Engineer: The surface this binder covers is a stretch of helices and loops, with hydrophobic patches among charged side chains, on a Rhodobacterales protein containing a co-chaperone DjlA N-terminal domain.

The target sequence is: MIDALRSLFRPDAAPRSEVSADVAVAALLVDAARADDQYKPEERRAVVALLEHMFGLEHPEAELLCEKGEAAQAAAADIVRFTRVVKFAMEEDERIRLMEALWEIVLIDRDRDPEEDALLRRLAPLLAVSDHDSALGRQRVLARLAAG

The starting design, a 64-residue minibinder with two helices, is: MSREERRRAARELIALAARIREEGVEEVRRRYAGKGNEREEREAILELRLRFRSLAREVRRAAQ

The predicted pose of the binder on its target:
């Protein structure tokens, strides 16, 4: 057991070929930020801050994870690859928090298109998040934006 | 083994893995110290943290 764990955490251990759930989360947040073809610095800063908070990462680590998400999102034909990874690997409470984070990215830009709301409503079932929990997450984001 | 015993064993395994992850992080820092490749060092540390998070998810799921 201990030797297997030490092998896993050695610096020169071979990287896994499949995208991790954390990289899939980053890719989904980036996809939401790119939805209107205007990947603004404000949205990118929000993605990095969400990754810091969600995963307990220091800023430079969250920046690197965001870069991995950007590369993965750019290379993918569609987002189903990432939603499948998240749905399989993450617990319900984590998926609900991701859904709320996706709403935060989309709602940060006040000039956004109603089609972005429709996109996120389609994402909820792909993440196995109920419409009710998604709507509650959206309302929490709107309340935070109104307060500040 | 009961559900409670499985959950306790999972928490202990995750705690052990967290300590071993920190040993790996310290080894990365020693290996990269003073070599002017801070980005490569950060990427290696991030990779260890992501491996830990994947392991913790698998262990928790198996204990349910």
């Amino acid at each position: 057991m201990i030797d297997a764990l030490r092998s896993l955490f050695r610096p020169d251990a071979a990287p896994r070929s499949e995208v991790s759930a954390d990289v899939a989360v980053a890719a989904l947040l980036v996809d939401a930020a790119r939805a209107d073809d205007q990947y603004k610095p404000e949205e990118r800063r929000a993605v990095v801050a969400l990754l810091e908070h969600m995963f307990g990462l220091e800023h430079p680590e969250a920046e690197l994870l965001c870069e991995k998400g950007e590369a993965a999102q750019a290379a993918a034909a569609d987002i189903v690859r990432f939603t499948r990874v998240v749905k399989f690997a993450m617990e319900e409470d984590e998926r609900i928090r991701l859904m709320e984070a996706l709403w935060e990215i989309v709602l940060i830009d006040r000039d956004r298109d109603p089609e972005e709301d429709a996109l996120l409503r389609r994402l909820a079932p792909l993440l196995a998040v109920s419409d009710h929990d998604s709507a509650l997450g959206r309302q929490r984001v709107l309340a935070r934006l109104a307060a500040g | 083994m009961s559900r409670e015993e499985r959950r306790r064993a999972a928490r202990e395994l995750i705690a052990l893995a967290a300590r071993i992850r920190e040993e790996g992080v310290e080894e990365v820092r020693r290996r990269y110290a003073g070599k002017g490749n801070e980005r490569e060092e950060r990427e290696a540390i991030l990779e260890l943290r992501l491996r830990f998070r994947s392991l913790a998810r698998e262990v928790r799921r198996a204990a349910q």

Analyst: All structures and binding outcomes here are computed, and none has been tested experimentally. Each candidate is compared with the best design so far.

Engineer: Do R31F and R51K give the binder better predicted affinity than it starts with?

Analyst: No, poorer predicted affinity. Arg51, in the binder's second helix, hydrogen-bonds to the backbone of target Leu8, Ala13 and Ala14. Lysine, with fewer donors, loses those bonds, a likely cost. In the first helix, position 31 goes from marginal contact to nothing steady.

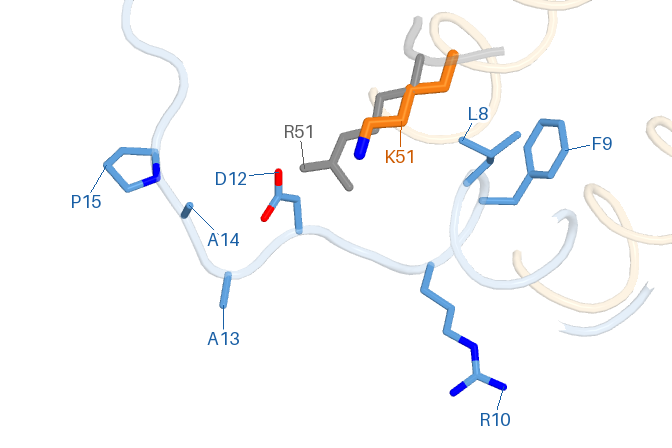
R51K near target Leu8, Ala13 and Ala14, with the old side chain gray, the new one orange and target residues blue. Only one of the repeated predictions is pictured each time, with dashes for its possible hydrogen bonds; the description keeps to bonds found in a majority of the models.

Engineer: If I introduce E47Y, F52L and R57K in the second helix, does predicted binding go down?

Analyst: Yes, it drops. Tyr47 gains a hydrogen bond to the target's Leu8 backbone, but the smaller Leu52 loses phenylalanine's packing on target Phe9. Lys57 keeps a salt bridge to target Glu94 while losing Asp22 and Met90. The binder also shifts, so the causes are hard to separate.

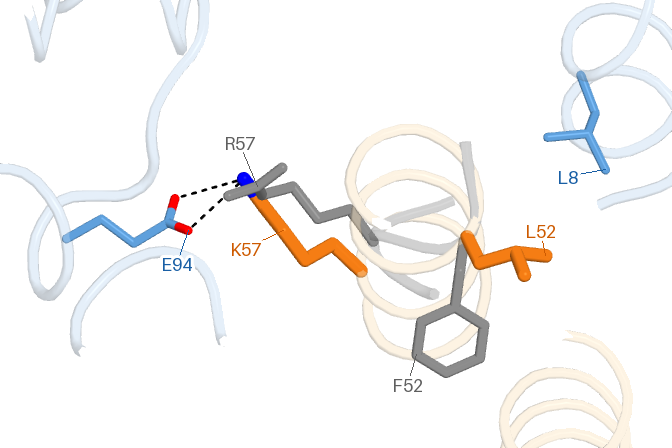
R57K and F52L with target Leu8 and Glu94, the old binder laid onto the new pose.

Engineer: Is the candidate with R39K, L50A and L55F predicted to be a poorer binder?

Analyst: Yes, far poorer in the model. Originally, these second-helix positions bridge to target Glu67, rest against Asp22 and pack on Phe9, respectively. The candidate has no reliable placement, so its contacts cannot tell us which swap matters.

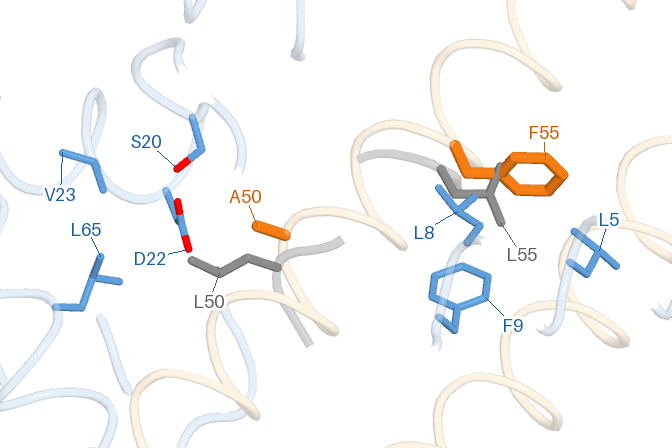
L55F and L50A with target Leu5, Leu8, Phe9 and Asp22.

Engineer: Do R21M, E23S and R57Y improve predicted affinity?

Analyst: No, it is much poorer. In the first helix, Met21 still packs on target Phe9, but Ser23 gives up a salt bridge to target Arg6. Tyr57 reaches target Glu91 and Glu94 but has no charge to pair with them, and binder Arg53 also leaves target Asp22. Lost charge pairing may contribute.

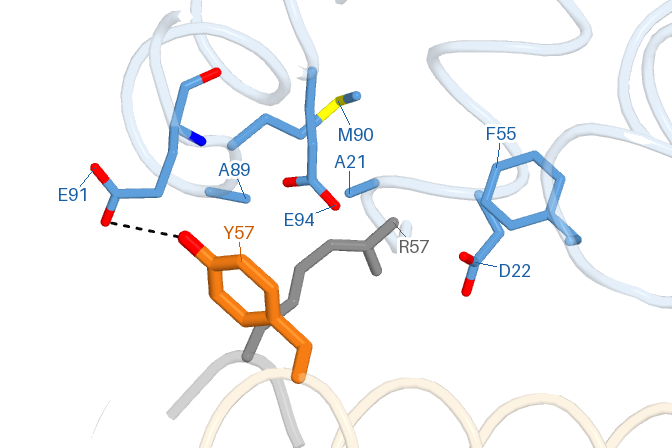
R57Y with target Asp22, Met90, Glu91 and Glu94.

Engineer: With E47R and R61V, does modelled binding go down?

Analyst: Yes, sharply. Arg47 settles against target Pro15, which glutamate only grazed, and position 61, near the binder's end, moves from target Phe88 to Glu91. Binder Arg53 and Arg57 both lose their bridges to target Asp22, so the effect may be indirect.

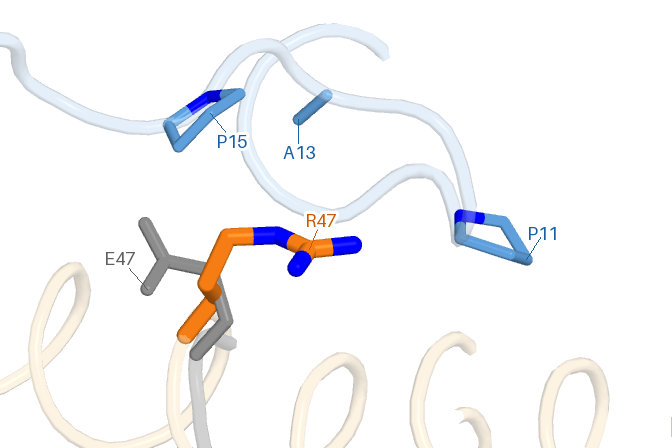
E47R with target Pro11, Ala13 and Pro15.

Engineer: Is the L16V and R42Q candidate a poorer binder in the prediction?

Analyst: No, an equivalent one. The shorter Val16, in the first helix, loosens its hold on target Leu5. Gln42, in the second, lies against target Pro60 as arginine did, suggesting that this contact needs no charge. The starting design stays.

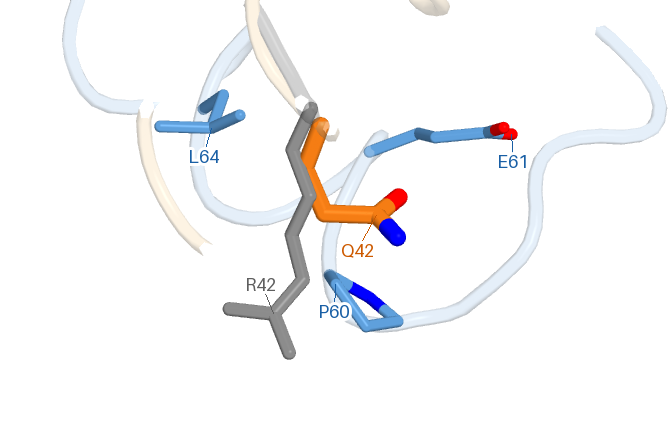
R42Q with target Pro60, Glu61 and Leu64.

Engineer: Do G24D and R61K bring better predicted affinity?

Analyst: No, poorer. Replacing a first-helix glycine with Asp24 adds a salt bridge to target Arg6. However, Lys61 loses arginine's packing on target Phe88, and the first helix gives up contacts with target Met1 and Leu5. The new bridge apparently does not compensate.

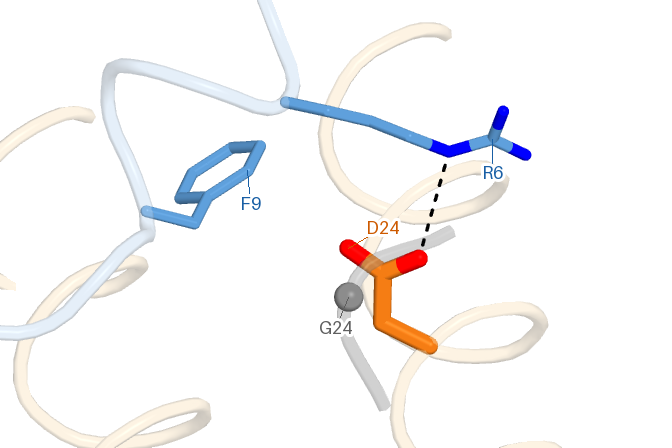
G24D with target Arg6 and Phe9.

Engineer: If I introduce R21Y and R39L, does predicted binding fall?

Analyst: No, it holds steady. Tyr21 takes over the packing on target Phe9. Leu39 gives up the bridge to target Glu67 and only brushes Leu64, so that bridge looks dispensable here. Neither swap is kept.

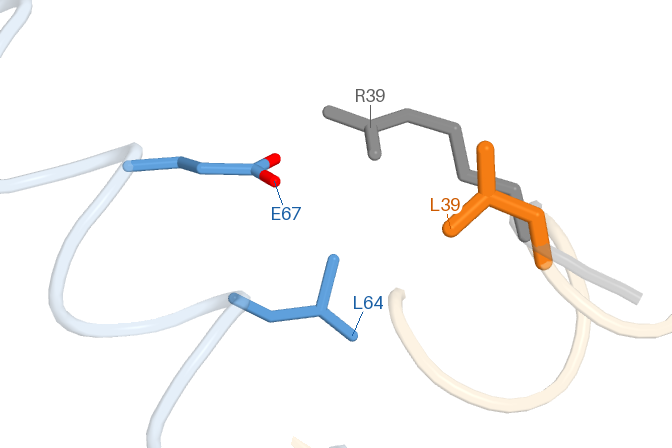
R39L with target Leu64 and Glu67.

Engineer: Is the R53H and E58R candidate a poorer binder in the model?

Analyst: No, it is predicted to be better, and it becomes the best design so far. His53 keeps its ring against target Phe55 while dropping the Asp22 bridge, so that pairing is apparently not essential. Position 58, further along the second helix, has no stable contact before or after. Binder Ile45 and Leu46 gain packing on target Glu61, but so they do in poorer candidates, which leaves the gain unexplained.

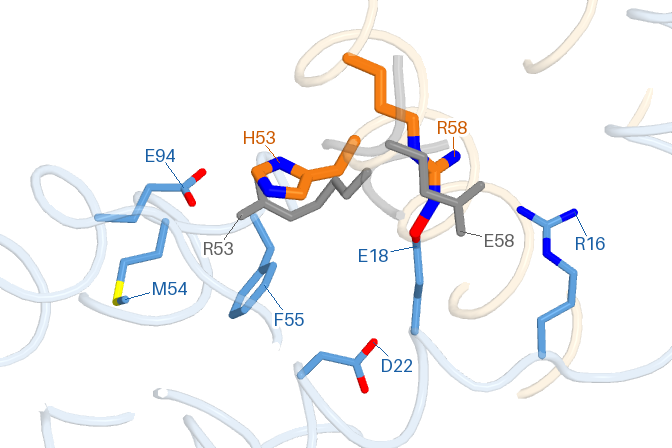
R53H and E58R with target Asp22, Met54, Phe55 and Glu94.

Engineer: On that design, do R31Y, R39N and L46I give better predicted affinity?

Analyst: No, far poorer, with no dependable placement. Position 31 had little contact, and position 39 has already accepted leucine. Binder Leu46, however, nestles among target Leu57, Glu61, Leu64, Leu65 and Lys68. Isoleucine branches closer to the backbone and may fit badly there, though it is not tested alone.

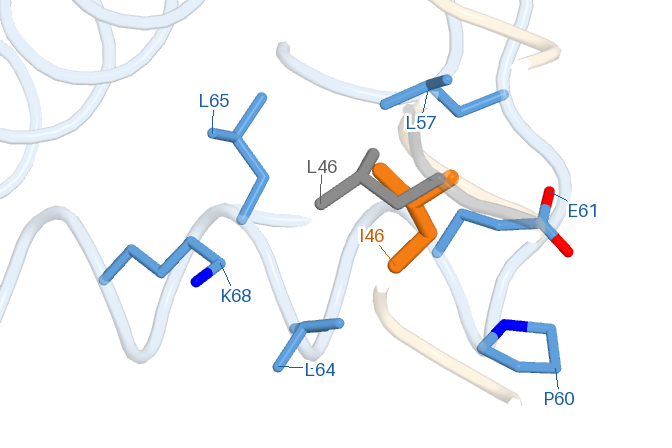
L46I laid onto the earlier design's pose, with target Leu57, Glu61, Leu64, Leu65 and Lys68.

Engineer: If I introduce R21M and H53F, does computed binding go down?

Analyst: No, it stays about level, and neither swap is kept. Met21 packs on target Phe9 as arginine did, and Phe53 replaces histidine against target Phe55. Either ring seems to suit that aromatic neighbour.

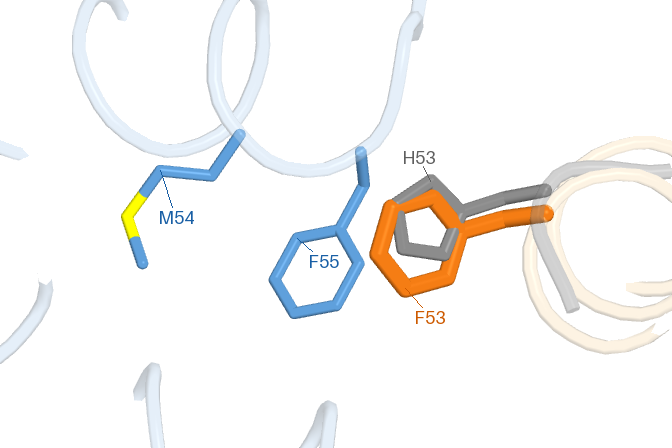
H53F with target Met54 and Phe55.

Engineer: Is the candidate with R21S, R39H and L46R predicted to bind more poorly?

Analyst: Yes, much more poorly, and its placement is uncertain. The swaps replace binder side chains that touched target Phe9, Glu67 and the leucine cluster. Putting charged Arg46 into that hydrophobic patch, beside target Lys68, is a plausible cause.

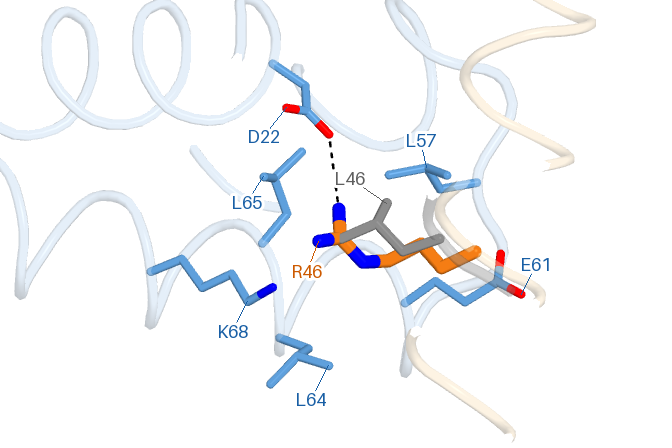
L46R with target Leu57, Leu64, Leu65 and Lys68.

Engineer: Do R42Q and L46F raise predicted affinity?

Analyst: No, it is far poorer, again without a trustworthy placement. Binder Arg42 only skimmed target Pro60 and Leu64, and glutamine was tolerated there earlier. That points toward Phe46, whose ring may be too bulky for the space leucine fills.

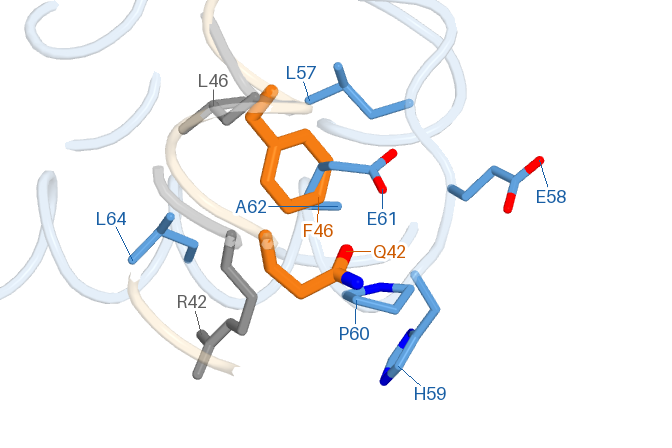
L46F and R42Q laid onto the earlier design's pose, with target Leu57, Pro60, Glu61 and Leu64.

Engineer: With L55F and R60E, does predicted binding drop?

Analyst: No, it goes up, and both swaps are carried forward. Binder Leu55 packed on target Leu8 and Phe9, whereas the larger ring lies on Leu5 and Leu8, perhaps covering that hydrophobic patch better. Position 60, near the binder's end, makes no lasting contact either way, though its charge reversal could matter. L55F also appeared in a much poorer candidate, so its companions or background probably count.

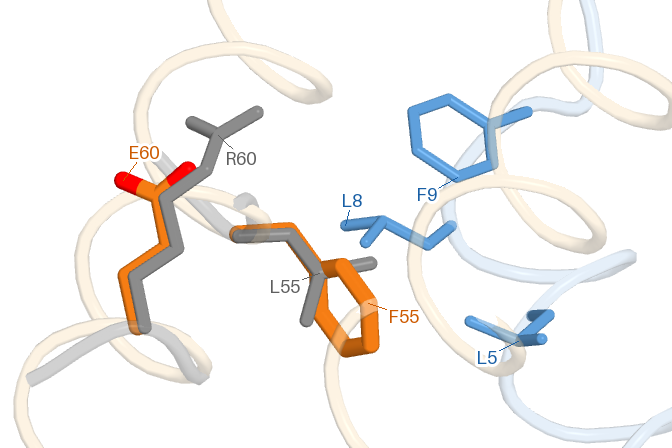
L55F and R60E with target Leu5, Leu8 and Phe9.

Engineer: Is the A17G, R21M and R42I candidate a poorer binder by prediction?

Analyst: No, a better one, and all three swaps are kept. Ile42 packs on target Pro60, Glu61 and Leu64, where arginine made only glancing contact. Gly17 loses alanine's packing on target Leu5 and Phe9, while Met21 stays on Phe9. Binder Arg29 and Arg49 gain bridges to target Glu58. The hydrophobic fit at 42 is a plausible contributor, but no candidate isolates it.

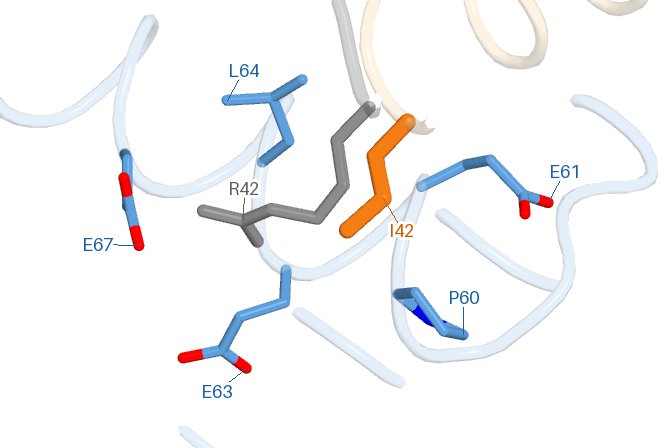
R42I with target Pro60, Glu61 and Leu64.

Engineer: Do R49P, L50F and H53R give better predicted affinity?

Analyst: No, far poorer, and the model cannot place the binder with confidence. Proline removes the side chain bridging to target Glu58 and Glu61 and may kink the second helix. Phe50 adds bulk where leucine met target Asp22 and Phe55, and Arg53 restores the starting residue. Their effects cannot be separated.

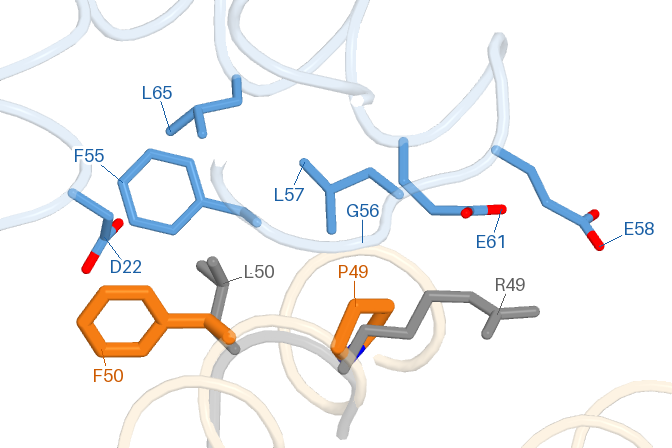
L50F and R49P laid onto the earlier design's pose, with target Asp22, Phe55, Glu58 and Glu61.

Engineer: Which design is best overall?

Analyst: The one carrying A17G, R21M, R42I, R53H, L55F, E58R and R60E. It is predicted to bind far better than the start, with a confidently modelled interface.

Its sequence is: MSREERRRAARELIALGARIMEEGVEEVRRRYAGKGNEREEIEAILELRLRFHSFARRVERAAQ

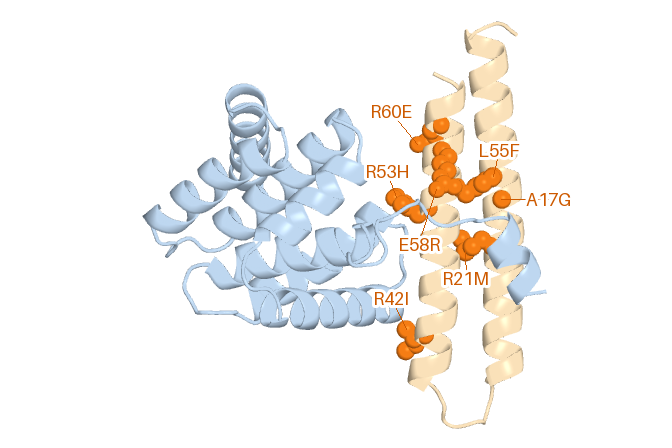
The whole final complex, with the target pale blue, the binder pale orange and side chains that differ from the start as orange spheres.

Engineer: What does this target want from a binder?

Analyst: The predictions favor a second helix that covers the hydrophobic patches. Binder Leu46 sits among target Leu57, Leu64 and Leu65, with Ile42 alongside. Binder Leu50 and a ring at 53 meet target Phe55. Binder Phe52 and Phe55 finish against target Phe9, joined from the first helix by Met21, a position that accepts several large side chains.

Around these, they favor arginines: binder Arg49 pairs with target Glu58 and Glu61, Arg57 with Asp12 and Glu94, Arg58 with Asp12, and Arg61 with Glu91, while Arg51 hydrogen-bonds to the target backbone.

They disfavor replacing Leu46, changing Leu50, putting proline at 49, or trading arginine for lysine at 51, 57 or 61. Those swaps all came with others, so each warning is an inference.